Mutating a minibinder against a bacterial HMA domain

The target is a bacterial HMA domain-containing protein.

Target sequence: MQKNIYNLNNLTCEACIKLSKIKLSKIPGVHKVEIDSDGKTEVYAERIVPKEEVQEALSDTDYQVK

Starting binder sequence: SVVIDALEGFYRLLEKAHREGVSEDKLRGVADSLDEVEEKKDEETEETLRELLRIADLLERADPGHAEEVQRIKNIINDFLQ

Predicted complex (target, then binder):
Amino acid sequence: MQKNIYNLNNLTCEACIKLSKIKLSKIPGVHKVEIDSDGKTEVYAERIVPKEEVQEALSDTDYQVK
Amino acid sequence: SVVIDALEGFYRLLEKAHREGVSEDKLRGVADSLDEVEEKKDEETEETLRELLRIADLLERADPGHAEEVQRIKNIINDFLQ
């Protein structure tokens, strides 16, 4: 199990965090996603998940991966 | 999963309502109810799905400007319940 760490910008509400968790959980191999109120994001997956894949999963949102 | 798809739809609508300036007090009841469903999202029971239908009604009252999108979520749930 690999722990991948990212930072998300523009998470301005609780719904934004919940939506992001759902979208990131759909990435193949992802088992668990934790996002705190500051946008710190921990993705637990069977593989390394590149930052670009995280950004693509959020491509229909205004959230940005630093 | 129908429950996960519905949760995504509701959270997207809550985000839109927040960006449009709907008061957080109106949205909080909807958000709290969704959190309870999320805790049991792996249980696609009729009870859970009917709770999502009740939450859809709450959201329509809190943010009536998105009634068509709420109805689409309700249609997905009702089709599964048939």

Every structure and binding outcome here comes from computation rather than experiment.

What happens when the starting binder, our first parent, has leucine 7 changed to phenylalanine, tyrosine 11 to asparagine and aspartate 35 to glutamate? Predicted binding is much weaker. In the parent, Tyr11 lies against the target's Lys18, Leu19 and Ile22, Leu7 grazes target Ile22, and Asp35 forms a salt bridge with target Lys18. The mutant cannot be placed reliably on the target. Losing the broad tyrosine ring is a plausible cause, but the three effects cannot be separated.

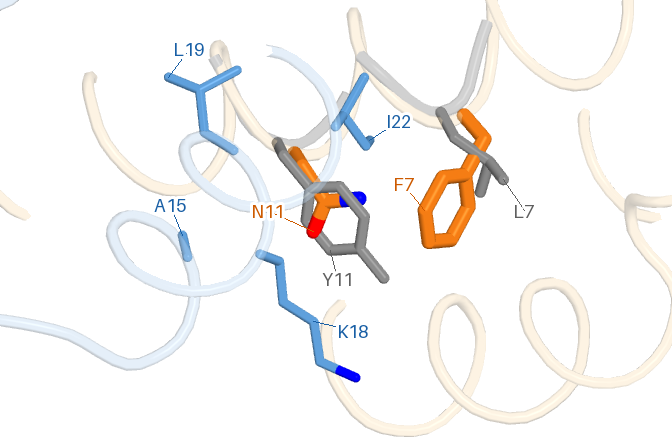
Tyrosine 11 to asparagine and leucine 7 to phenylalanine are overlaid on the parent's pose, with old side chains gray, new ones orange, and target Ala15, Lys18, Leu19 and Ile22 blue. Here and below, any dashes link polar atoms that lie close in one sampled model; the description keeps to bonds found in a majority of the models.

How does the binder fare with alanine 31 to tyrosine, on its second helix? This is predicted to strengthen binding greatly, and the design becomes the parent. Ala31 has no lasting contact, whereas Tyr31 rests against target Glu14 and Ala15 and hydrogen bonds to the latter's backbone. Tyrosine probably spans a gap that a methyl group cannot, supplying both a packing surface and a polar tip.

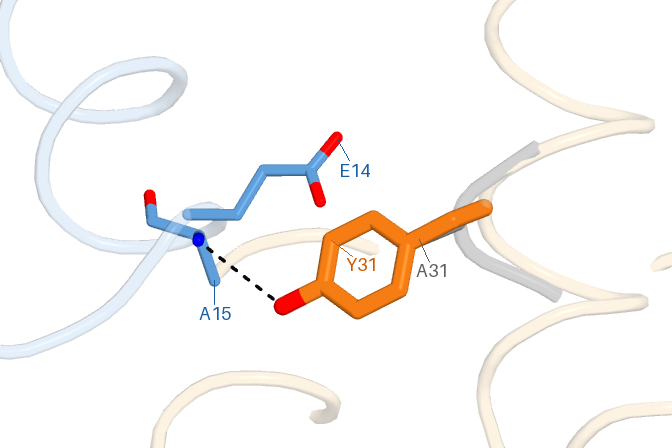
Alanine 31 to tyrosine is shown with target Glu14 and Ala15.

What about tyrosine 11 to alanine with glutamate 15 to aspartate, both on the first helix? The pair is predicted to be harmful and is dropped. Binder Ala11 still meets target Lys18 and Leu19 but misses Ile22. Binder Asp15 keeps the hydrogen bond to target Tyr63 while losing glutamate's packing against Cys16 and Tyr63. New contacts from binder Asp5 to target Lys26 and binder Tyr31 to target Lys18 apparently cannot offset the shorter side chains.

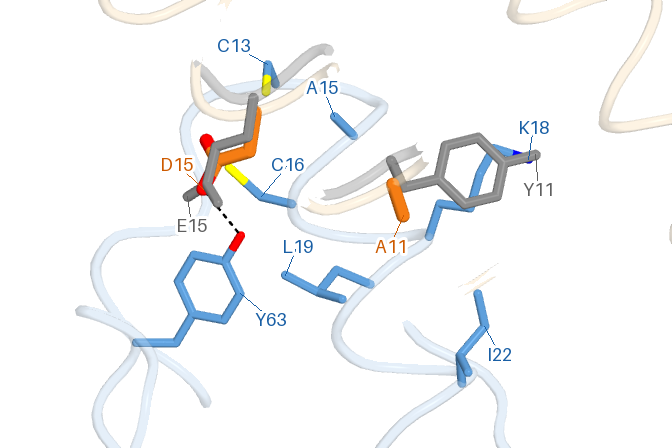
Tyrosine 11 to alanine and glutamate 15 to aspartate appear with target residues including Cys16, Lys18, Leu19, Ile22 and Tyr63.

What does tyrosine 11 to glutamate do alone? It is predicted to weaken binding sharply. Like alanine, binder Glu11 keeps contact with target Lys18 and Leu19 and loses Ile22, so the contacts do not explain the larger penalty. A likely reason is the cost of pulling a carboxylate out of water onto a largely nonpolar patch, with no salt bridge to the nearby lysine in return.

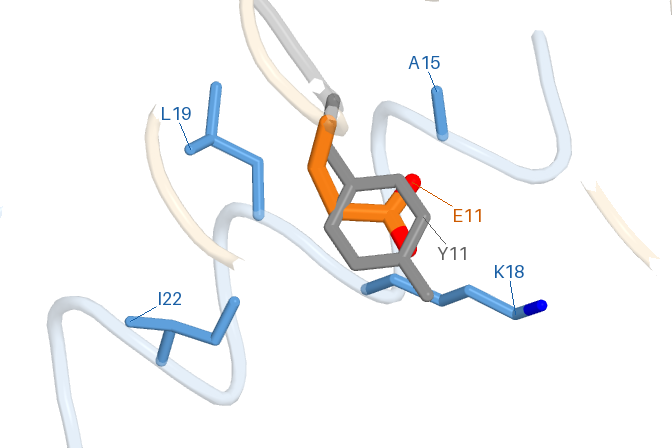
Tyrosine 11 to glutamate is drawn beside target Ala15, Lys18, Leu19 and Ile22.

How do leucine 14 to serine, glutamate 15 to methionine and arginine 19 to phenylalanine work together? They are predicted to be strongly deleterious. Binder Ser14 brushes target Ala15, as leucine does. Binder Met15 lies against target Cys16 and Leu19 but gives up Tyr63, and binder Phe19 gains packing on target Cys13 and Cys16. The binder's Asp5 pairs with target Lys26, while its Tyr31 loses the backbone hydrogen bond. The new nonpolar contacts may come at the price of shifting how the binder sits.

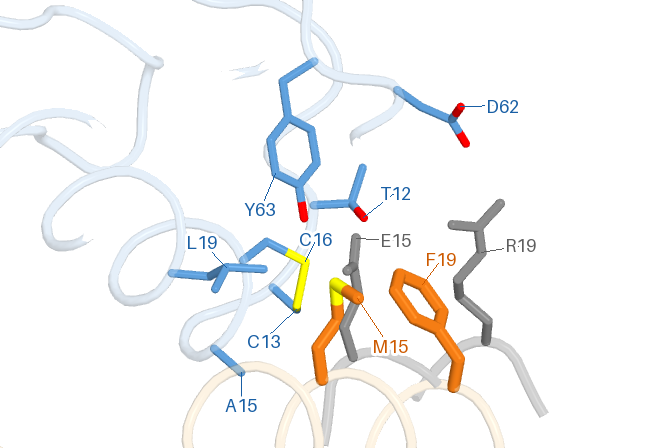
Glutamate 15 to methionine and arginine 19 to phenylalanine are shown with target residues including Cys13, Cys16, Leu19 and Tyr63.

What follows from leucine 7 to alanine, glutamate 8 to leucine and tyrosine 31 to isoleucine? Predicted binding is far weaker, and no dependable arrangement of the complex emerges. The parent's Leu7 only skims target Ile22, but its Glu8 packs there and forms salt bridges with target Lys23 and Lys26. Leucine cannot make those bridges, and isoleucine lacks the reach and hydroxyl of binder Tyr31. Either loss could be responsible.

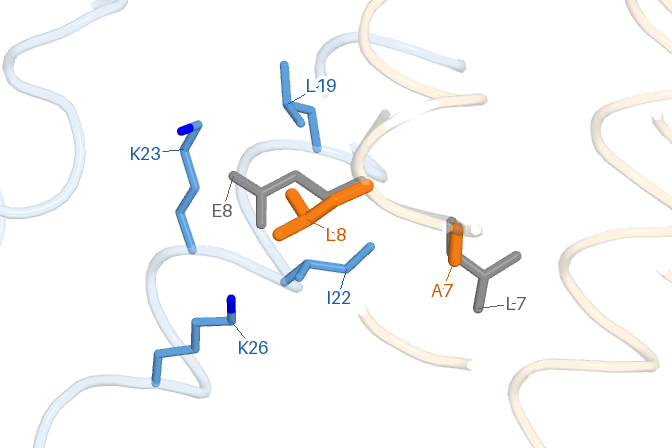
Glutamate 8 to leucine and leucine 7 to alanine appear beside target Leu19, Ile22, Lys23 and Lys26.

What is the effect of glutamate 15 to leucine with histidine 18 to glutamine? The combination is predicted to be very harmful. Binder Leu15 trades glutamate's packing and hydrogen bond for glancing contacts with target Cys13, Ala15, Cys16, Leu19 and Tyr63. Binder Gln18 retains histidine's contact with target Cys13, and binder Asp5 gains a bridge to target Lys26. Branched leucine may fit poorly here, though the glutamine could also contribute.

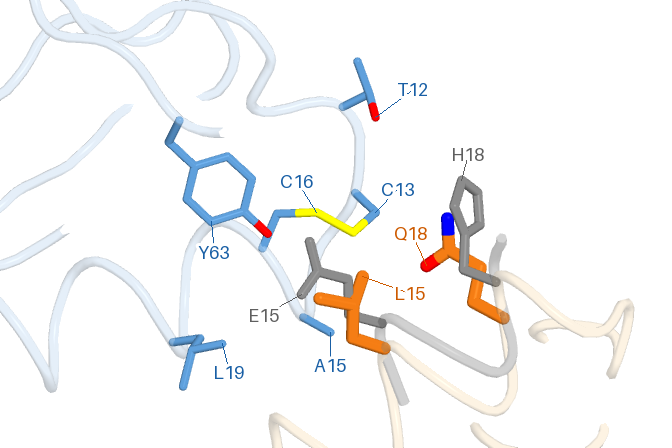
Glutamate 15 to leucine and histidine 18 to glutamine are drawn with target Thr12, Cys13, Ala15, Cys16, Leu19 and Tyr63.

How does a design with glutamate 8 to lysine, arginine 28 to alanine and glutamate 38 to arginine compare? Its predicted binding is much weaker, and its position on the target is uncertain. All three parent residues make salt bridges: Glu8 to target Lys23 and Lys26, Arg28 to target Glu14, and Glu38 to target Lys18. Putting positive charges opposite those lysines probably turns attraction into repulsion.

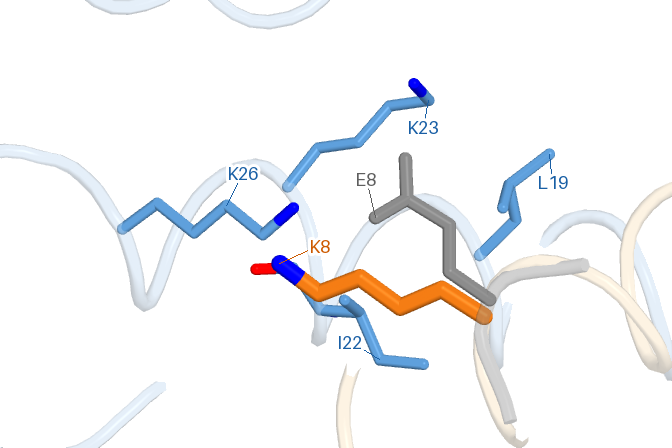
Glutamate 8 to lysine is overlaid on the parent's pose near target Leu19, Ile22, Lys23 and Lys26.

Does histidine 18 to phenylalanine make a difference? It is predicted to be neutral, so the parent keeps histidine. Binder His18 sits against target Cys13, and Phe18 touches both that residue and target Thr12. Either ring seems able to cover this loop, and the added contact brings no clear advantage.

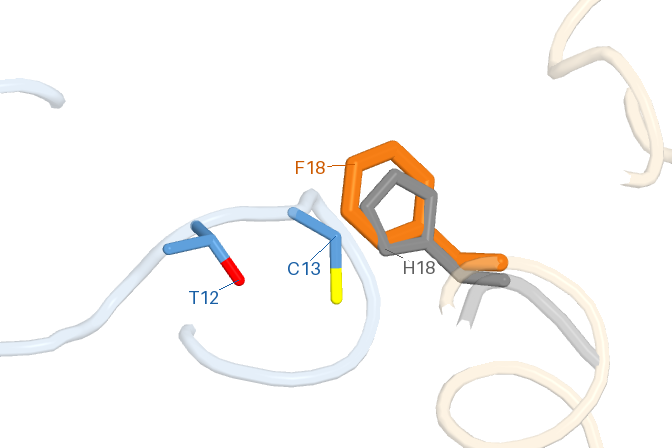
Histidine 18 to phenylalanine is shown with target Thr12 and Cys13.

What comes of glutamate 15 to alanine with glutamate 39 to arginine? The pair is predicted to be beneficial, and this design becomes the parent. Binder Ala15 loses the hydrogen bond to target Tyr63 and makes only light contacts, while binder Tyr11 gains packing on target Ala15 and binder His18 on target Thr12. A small residue may let the helix settle where methionine or leucine would not. Binder position 39 has no stable contact before or after, but its charge reversal could still play a part.

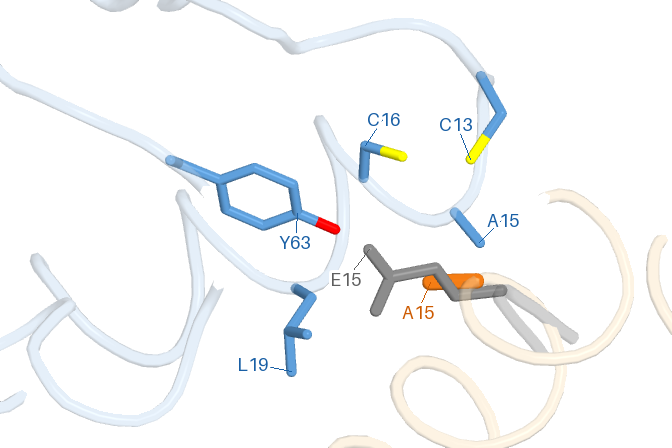
Glutamate 15 to alanine appears with target Cys13, Ala15, Cys16, Leu19 and Tyr63.

How does this parent respond to valine 2 to isoleucine and alanine 62 to valine? Predicted binding is about the same, and neither mutation is kept. These positions, on the binder's first and third helices, make no persistent target contact in either form, which probably explains why a little extra bulk goes unnoticed.

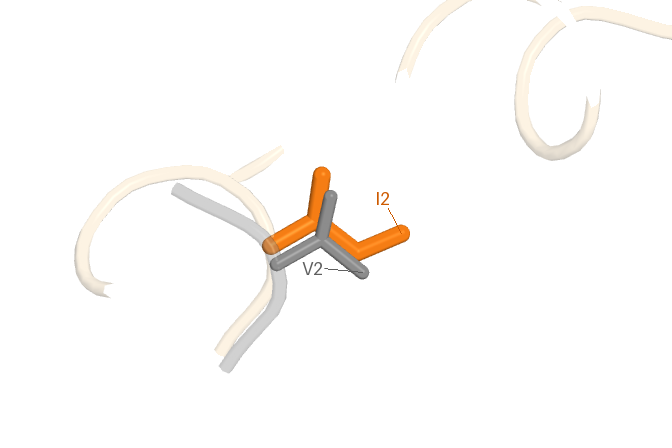
Valine 2 to isoleucine is shown, with no target residue near enough to draw.

What if the mutations are glutamate 8 to aspartate, arginine 28 to isoleucine and glutamate 38 to valine? They are predicted to weaken binding greatly. Binder Asp8 still pairs with target Lys23 but no longer reaches Lys26 or Ile22, and binder Ile28 and Val38 forfeit the bridges to target Glu14 and Lys18. Binder Arg12 gains a salt bridge and backbone hydrogen bond with target Asp60, and binder Glu24 is no longer close to the like charge of target Glu14. The combined losses seem to outweigh these gains.

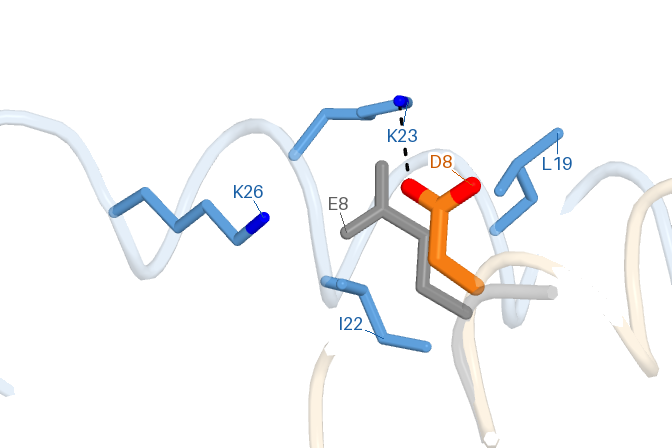
Glutamate 8 to aspartate is drawn beside target Leu19, Ile22, Lys23 and Lys26.

What do serine 33 to glycine and arginine 50 to asparagine do? They are predicted to be harmless but bring no gain, so the parent stands. Neither binder position engages the target before or after. Glycine can destabilize a helix, although no such cost is evident in this comparison.

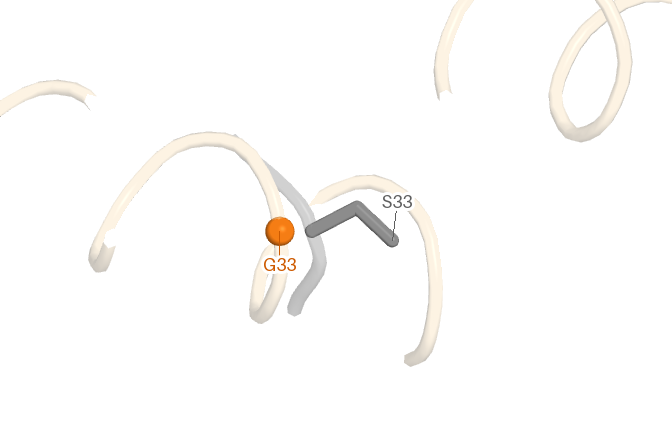
Serine 33 to glycine appears without any target residue in drawing range.

Where do glutamate 8 to serine, tyrosine 11 to glutamine and tyrosine 31 to valine lead? Together they are predicted to be highly deleterious, and the binder has no reliable placement. The parent's two tyrosines cover target Glu14, Ala15, Lys18, Leu19 and Ile22, while its Glu8 bridges target Lys23 and Lys26. The smaller replacements probably remove too much packing and charge pairing at once.

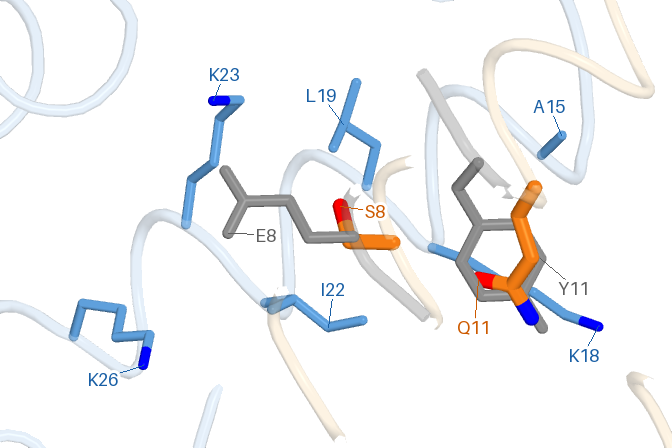
Tyrosine 11 to glutamine and glutamate 8 to serine are shown with target Ala15, Lys18, Leu19, Ile22, Lys23 and Lys26.

How about glutamate 51 to arginine? This mutation is predicted to be neutral and is not carried forward. The site is on the binder's third helix, where neither side chain holds a target contact, so the reversed charge presumably has no close partner on the target to attract or repel.

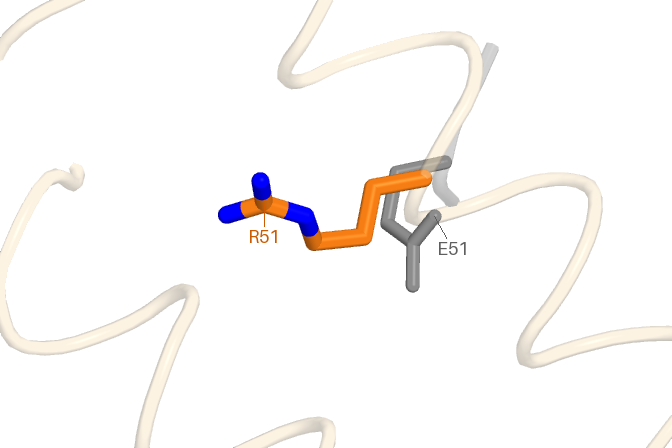
Glutamate 51 to arginine is drawn with no target residue nearby.

What results from leucine 14 to methionine, arginine 28 to serine and aspartate 35 to glutamate? Predicted binding hardly changes, and the parent stays. Binder Met14 grazes target Ala15 as leucine does, while binder Ser28 and Glu35 lose the bridges to target Glu14 and Lys18, respectively. In return, the acid at position 35 no longer crowds target Glu14, and binder Ala15 settles against target Ala15. These effects may cancel, or the bridges may contribute little.

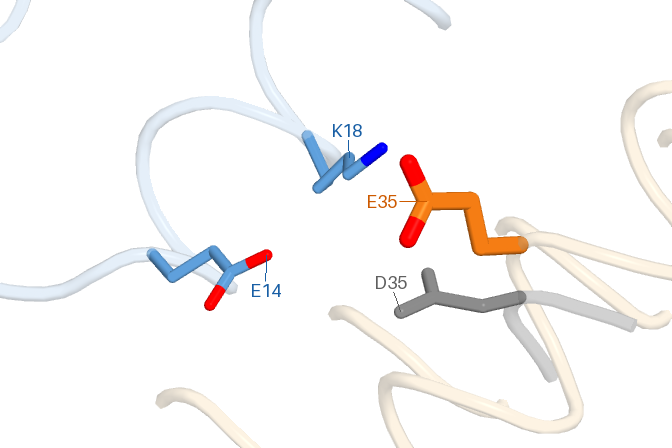
Aspartate 35 to glutamate appears with target Glu14 and Lys18.

How does arginine 19 to lysine with glutamate 38 to glutamine turn out? The pair is predicted to be neutral and is not kept. Binder Lys19 preserves arginine's salt bridge to target Asp62, whereas binder Gln38 only brushes target Lys18. The lost bridge to that lysine seems dispensable, perhaps because binder Asp35 also pairs with it.

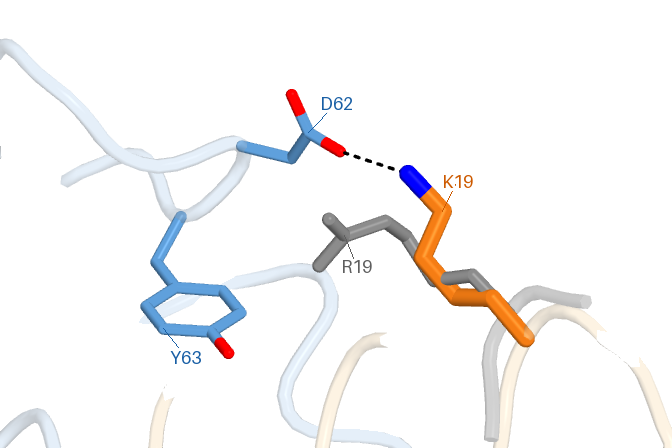
Arginine 19 to lysine is shown beside target Asp62 and Tyr63.

What happens with phenylalanine 10 to leucine, arginine 12 to serine and aspartate 35 to tyrosine? The set is predicted to be helpful, and all three are kept. Binder Tyr35 replaces the bridge to target Lys18 with packing, and hydrogen bonds to target Glu14, where aspartate places a like charge. Binder Ser12 keeps arginine's contact with target Leu19, position 10 still has no lasting contact, and binder Leu14 now rests against target Ala15. The tyrosine offers a plausible explanation, but no design isolates it.

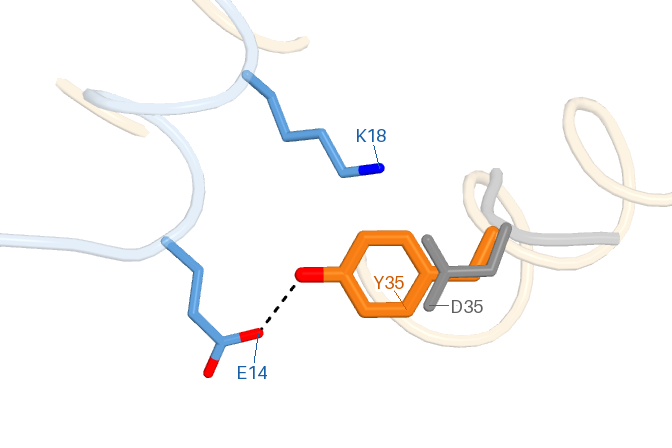
Aspartate 35 to tyrosine is drawn with target Glu14 and Lys18.

This design is the best overall, with a confidently modelled interface and much stronger predicted binding than the start. Its new residues are Leu10, Ser12, Ala15, Tyr31, Tyr35 and Arg39.

Final binder sequence: SVVIDALEGLYSLLAKAHREGVSEDKLRGVYDSLYEVERKKDEETEETLRELLRIADLLERADPGHAEEVQRIKNIINDFLQ

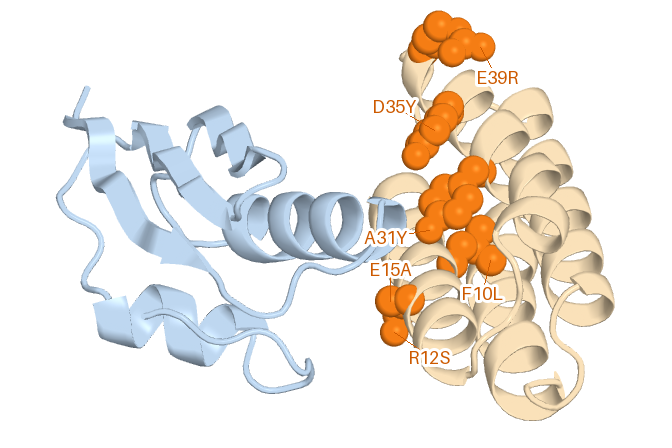
The final complex has the target in pale blue and the binder in pale orange, with side chains that differ from the start as orange spheres.

The predictions favor a binder whose first two helices lay aromatic rings along the target's helix: Tyr11 over target Ala15, Lys18 and Leu19, and Tyr31 against target Glu14 and Ala15, with a backbone hydrogen bond. They also favor glutamate at binder position 8, long enough to reach target Lys23 and Lys26, a small residue at 15 and tyrosine at 35, although these preferences rest on combined mutations. Binder position 18 accepts histidine or phenylalanine, and 19 accepts arginine or lysine opposite target Asp62. The salt bridges from binder positions 28 and 38 each appear expendable. The predictions argue against small or acidic residues at 11, short nonpolar ones at 31, bulky nonpolar ones at 15, and positive charges facing the target's lysines.